The target is BamB from Legionella clemsonensis, a component of the machinery that assembles bacterial outer membrane proteins. The sequence used here may be a single domain of it.

Target sequence: MWRKPASVYKNMAIDDTTLYITDSDDVVWAINRQNGQVNWKQVALKARGLTEPVLMDNRVIVGDKTGLLHVLAKSNGNLISRAQLGGAITTAPSISRNNIYVMTSNGKLNRFSVS

Starting nanobody: EVQLVESGGGLVQAGGFLRLSCELRGSTFSNATMAWFRQAPGKEREFVAGMLGIILYAEFVKGRFTISRDNAKSTVYLQMSSLKPEDTAIYFCARSLIPEITRNLRDYDYWGRGTQVTVSS

Backbone model:
């Protein structure tokens, strides 16, 4: 088990095997939680002002400061789709059952689902 | 020729339910962004729900509508429940090949002719 500083925990999500992180350059990482090896990284989102990731089924989800919600495949970090919300996404999405809730900077709540 | 064909509209009492269907013909379906919009008399066309890999609903839906798709039938559905008189509108199906769900009408390149939903009080 490898360690990270406590301040990094704000930018991460975890499942049974993998730690998912948005770093300060807006690179999204998937890291094996037992040995710290990198499974994949997604660099195409650099400088977009990403939120910390959230996990839903086989998806890693981040918002950005331009109002895009990015949906990445958990297995390889590739883009599945985006959604345009019309206002900056500065707080991490919230998960409840099969729903994903995203607050934009204009105070609007957006509801997504995976099914 | 790319064509979107909506069906399933009709007259229903408040509190009722309807299932709208939209078949995409003549184009790739499985990687297409599919959306439903609606237009009430005297109002602008507005986003209802859209999907590709994830689903976005308009705020007014409040859990009453469900969008789904069947790739084998090249068909997107809108299951509508707890219908209200204010849901009365022409419902339009729209398609985009850009992998981005958006509320902006101009981002969709093909549109159906629409199907009327009328909810009586």
């Amino acid at each position: 088990m490898w360690r990270k500083p406590a301040s990094v925990y704000k930018n991460m999500a975890i499942d049974d095997t993998t730690l998912y992180i948005t770093d300060s350059d807006d690179v999204v990482w998937a890291i094996n939680r037992q040995n710290g090896q990198v499974n994949w990284k997604q660099v195409a989102l650099k400088a977009r002002g990403l939120t910390e990731p959230v996990l839903m089924d086989n998806r890693v989800i981040v918002g950005d400061k331009t109002g895009l919600l990015h949906v990445l495949a958990k297995s390889n970090g590739n883009l599945i789709s985006r959604a345009q919300l019309g206002g900056a996404i500065t707080t991490a999405p919230s998960i409840s059952r099969n729903n994903i809730y995203v607050m934009t900077s204009n105070g609007k709540l957006n509801r997504f689902s995976v099914s | 020729e790319v064509q979107l064909v909506e069906s399933g509209g009709g007259l229903v009492q408040a509190g009722g339910f309807l299932r709208l269907s939209c078949e995409l013909r003549g184009s790739t379906f499985s990687n297409a962004t599919m959306a439903w919009f609606r237009q009430a008399p005297g109002k602008e066309r507005e986003f209802v729900a859209g999907m590709l890999g994830i689903i976005l609903y308009a705020e007014f839906v409040k859990g009453r509508f469900t969008i789904s798709r069947d790739n084998a039938k090249s068909t997107v559905y809108l299951q509508m429940s707890s219908l209200k008189p204010e849901d009365t509108a022409i419902y339009f199906c729209a398609r985009s090949l850009i992998p981005e769900i958006t509320r902006n009408l101009r981002d969709y390149d093909y549109w159906g002719r629409g199907t009327q939903v009328t909810v009586s009080s």

The site consists mostly of strands, including target residues 80–84 and 110–113, with hydrophobic side chains such as V71 and F112 and basic ones such as R82, K108 and R111. The nanobody meets it through CDR2 and CDR3. Numbering runs sequentially along each chain, without an antibody scheme. All structures and outcomes described here are model predictions, and none is an experimental measurement. Each design is built on and compared with the best so far, called the reference.

The first design carries L56N in CDR2, where leucine packs against target L85 and F112. It is about as good a predicted binder as the reference, which stays. Asparagine keeps the F112 contact and hydrogen-bonds to the target's R111 backbone, but CDR3 loses bonds to target Q84 and N110. Gains and losses may roughly cancel.

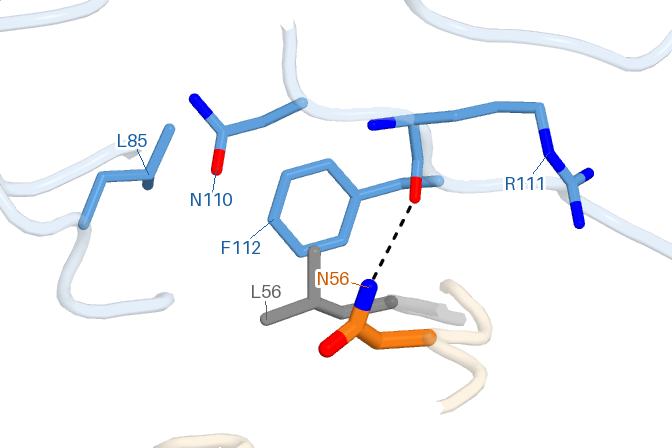
L56N beside target L85, N110, R111 and F112, with the old side chain gray, the new one orange and target residues blue. Each close-up shows one of several predicted models, with close polar atoms joined by dashes; the description keeps to bonds found in a majority of the models.

G53A/I54L/Y57R alters CDR2, where the G53 backbone bonds to target R59, I54 rests on target V71 and F112, and Y57 lies against target R111, pairing with its backbone. The result is a much poorer predicted binder, with no reliable pose. An arginine beside target R111 could be repelled, but the mutations cannot be judged separately.

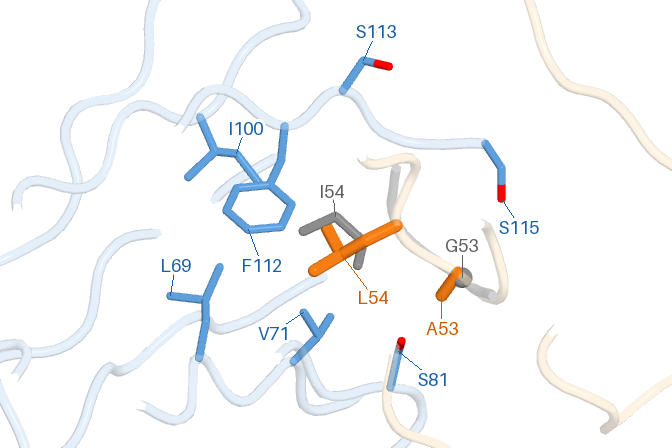
G53A and I54L with target V71, S81, F112 and neighbors.

L52Y/G53E/R103L replaces L52, which packs against and backbone-bonds to target S81, along with G53, the partner of target R59. In CDR3, R103 bonds to target N110 and sits near the like-charged K108. This too is a far poorer predicted binder. The model finds no convincing placement, perhaps because larger residues at 52 and 53 crowd the interface.

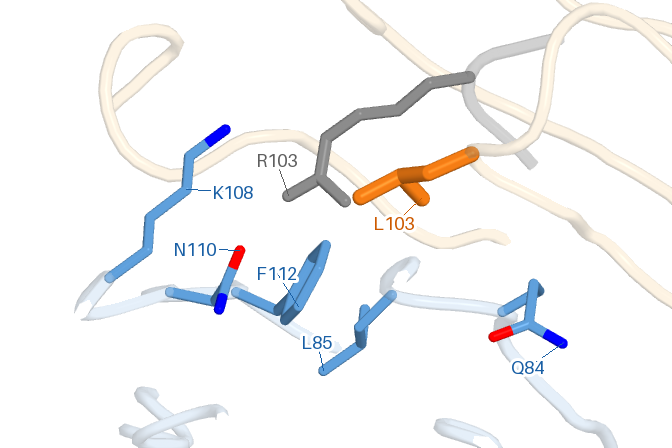
R103L near target K108, N110 and F112.

L52G/I55T changes the leucine on target S81 and an isoleucine that pairs with the target's S113 backbone while touching S115. The design is a much poorer predicted binder and has no dependable pose. Both mutations remove hydrophobic surface, and glycine may also loosen the loop.

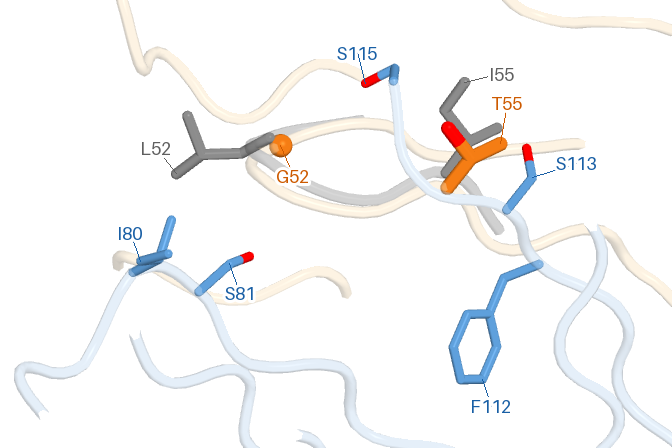
L52G and I55T near target S81, S113 and S115.

I54L/I55T/Y57D acts on the residues facing target V71 and F112, S113 and S115, and R111, respectively. It is a poorer predicted binder. L54 additionally reaches target I100, and T55 keeps its backbone bond but leaves target S115. D57 forms a salt bridge with target R111 in place of the packing and backbone pairing, apparently too little to offset the losses.

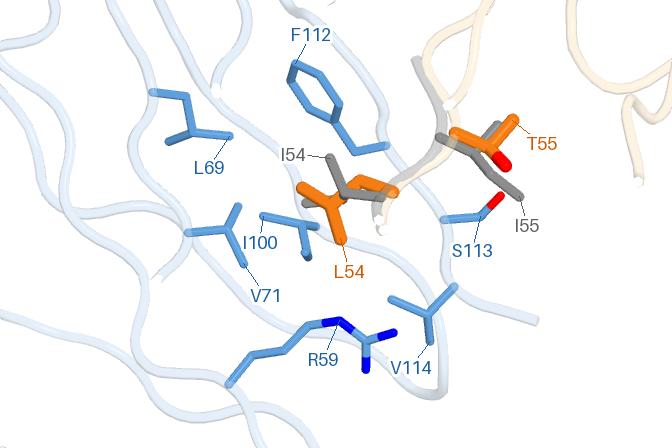
I54L and I55T among target V71, I100, F112 and S113.

L52D/T102A again replaces the leucine against target S81, together with a CDR3 threonine that only grazes target Q84. A far poorer predicted binder results, without a trustworthy pose. Since T102 contributes little contact, the charge at 52 is the likelier cause.

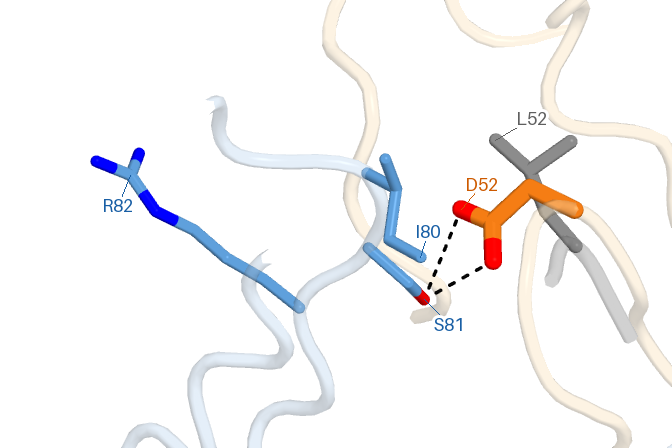
L52D beside target I80, S81 and R82.

I55V/P99K changes the isoleucine at target S113 and S115 and a CDR3 proline whose backbone pairs with target R82. This is neither a better nor a poorer predicted binder, so the reference stands. Both backbone pairings survive and valine still touches target S115, which probably explains the tolerance.

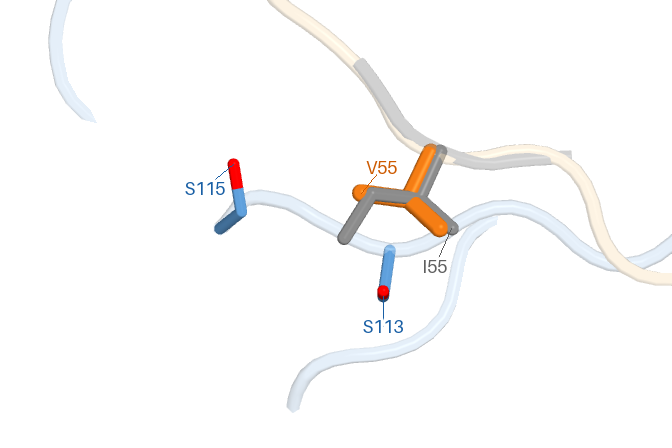
I55V with target S113 and S115.

In I55H/Y57Q, the residues replaced are those paired with target S113 and R111. It is a much poorer predicted binder. Histidine adds hydrogen bonds to target S113 but leaves S115, while glutamine hardly meets target R111. Extra polar contacts seem not to make up for lost packing and backbone pairing.

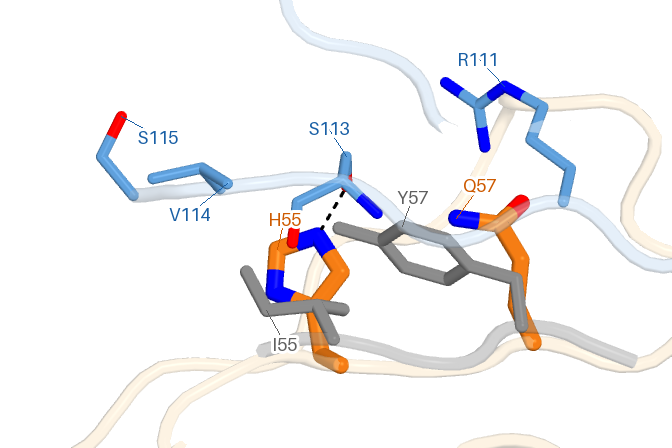
I55H and Y57Q with target R111, S113 and S115.

L56R/E100D exchanges the leucine on target L85 and F112 and a CDR3 glutamate lying against target L68, R82 and Q84. The outcome is a far poorer predicted binder that the model cannot place with confidence. Arginine may suit the hydrophobic patch badly, and aspartate offers less surface for packing.

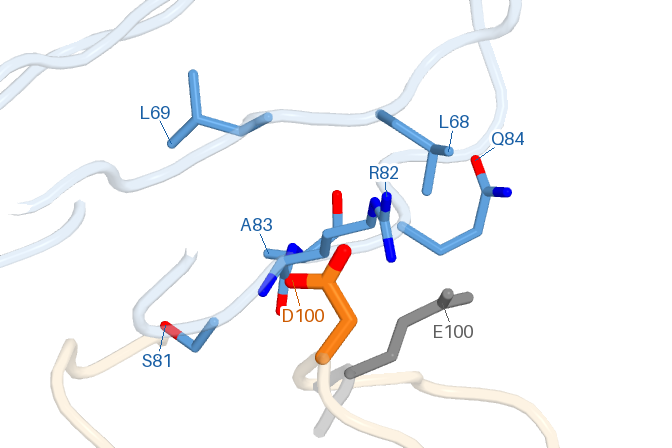
E100D laid onto the reference pose, near target L68, R82 and Q84.

I54K/L56H/E100W changes the two side chains on target F112 and the glutamate beside target R82. This design is also a much poorer predicted binder, and its pose is uncertain. Burying lysine or accommodating tryptophan could each be costly.

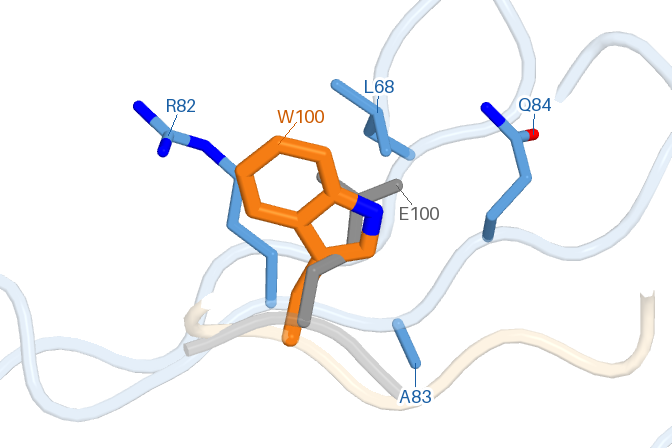
E100W laid onto the reference pose, with target L68, R82, A83 and Q84.

P99D/I101V involves the proline paired with target R82 and an isoleucine that pairs with target R82 and Q84 while packing on A83. It makes a far poorer predicted binder. D99 loses its backbone bond, and V101 keeps its bonds but no longer packs on target A83. CDR3 probably sits less snugly along the strand.

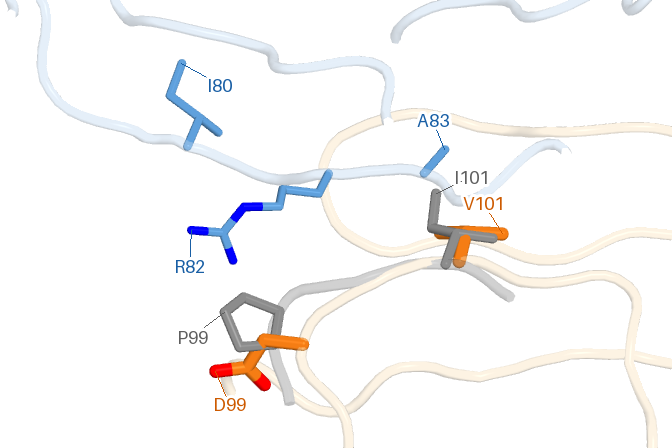
P99D and I101V with target I80, R82 and A83.

L56Y stands alone, replacing the leucine on target L85 and F112. It is a better predicted binder and becomes the reference. Tyrosine keeps the F112 contact and both packs against and hydrogen-bonds to target N110. Its ring and hydroxyl appear to suit a spot that is partly hydrophobic and partly polar.

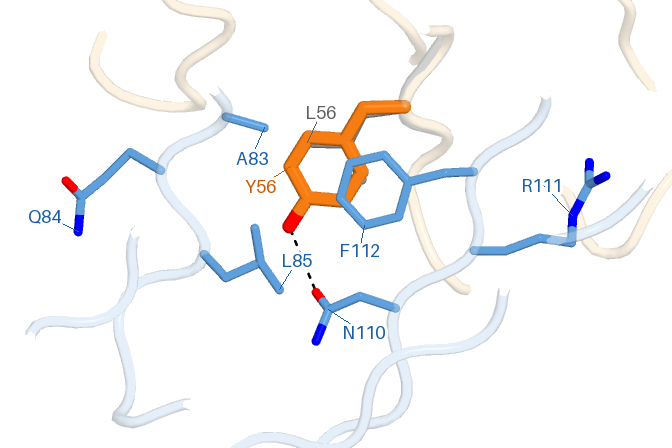
L56Y among target L85, N110 and F112.

E100V/L105P changes CDR3, where E100 now packs only on target R82 and L105 has no lasting target contact. This better predicted binder takes over as the reference. V100 touches target R82 and A83, and binder T102 settles against target Q84. Valine favors strand geometry, while proline, still out of contact, may stiffen the loop. Either could be responsible.

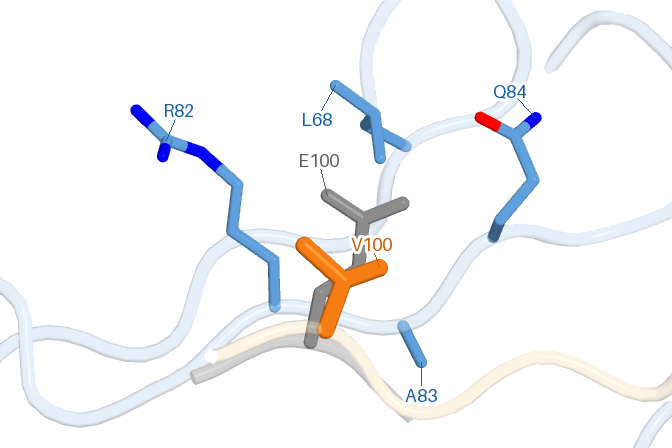
E100V with target R82, A83 and Q84.

I54L/P99Q alters the isoleucine on target V71 and F112 and the proline paired with target R82. The design is a much poorer predicted binder. Leucine keeps the same partners, but glutamine loses the backbone bond, and binder L52, G53 and Y57 lose contacts with target S81, R59 and R111. Such scattered losses suggest that the whole nanobody shifts.

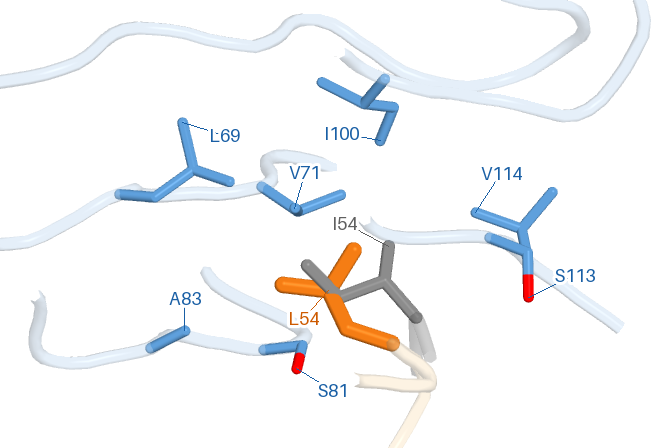
I54L near target L69, V71 and I100.

I54E changes only the isoleucine against target V71 and F112. It yields a far poorer predicted binder with no credible pose. The likely reason is the cost of putting a charge into a hydrophobic patch.

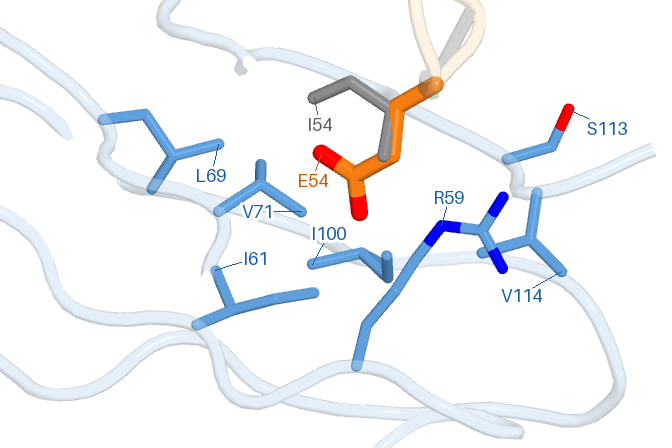
I54E laid onto the reference pose, near target I61, L69, V71 and I100.

Y57W/A58G/R106E replaces the tyrosine on target R111 and two residues without stable target contacts. It is a better predicted binder and becomes the reference. Tryptophan retains the R111 packing and backbone pairing, reaches target F112 and bonds to target S113. Binder Y56 gains target A83, and the backbone of framework V61 bonds to target R111, although binder R103 again lies near target K108. The larger ring plausibly helps, but G58 and E106 may contribute indirectly.

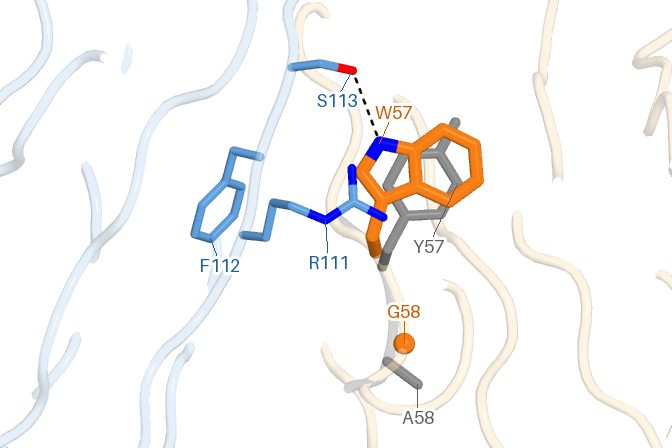
Y57W and A58G with target R111, F112 and S113.

This design, carrying L56Y/Y57W/A58G/E100V/L105P/R106E, is the best overall and a far better predicted binder than the start. Its confidently modelled interface also includes a salt bridge between binder E59 and target K108.

Final nanobody: EVQLVESGGGLVQAGGFLRLSCELRGSTFSNATMAWFRQAPGKEREFVAGMLGIIYWGEFVKGRFTISRDNAKSTVYLQMSSLKPEDTAIYFCARSLIPVITRNPEDYDYWGRGTQVTVSS

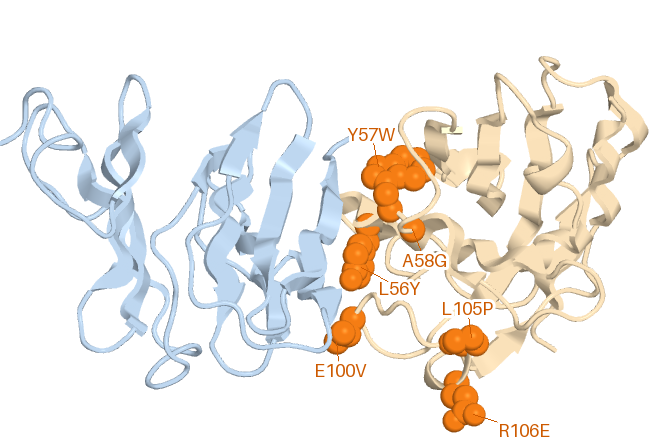
The final complex, with the target pale blue, the binder pale orange and side chains that differ from the start as orange spheres.

The predictions favor a binder that pairs its backbone with two target strands: binder positions 55 and 57 with S113 and R111, and binder positions 99 and 101 with R82 and Q84. Around that pairing, they favor isoleucine at 54 against target V71 and F112, isoleucine or valine at 55, tyrosine at 56 reaching target N110, and a large aromatic at 57 over target R111. In CDR3 they favor valine at 100 and isoleucine at 101 against target A83, with proline at 99, where lysine also appears tolerated.

The predictions argue against a charge at 54 and against trading packing or backbone bonds for polar side-chain contacts. Binder L52 and G53 seem best left alone, though they were only changed alongside other residues. The target's basic residues do not by themselves justify adding acidic ones at the interface, where close fit along the strands appears to matter more.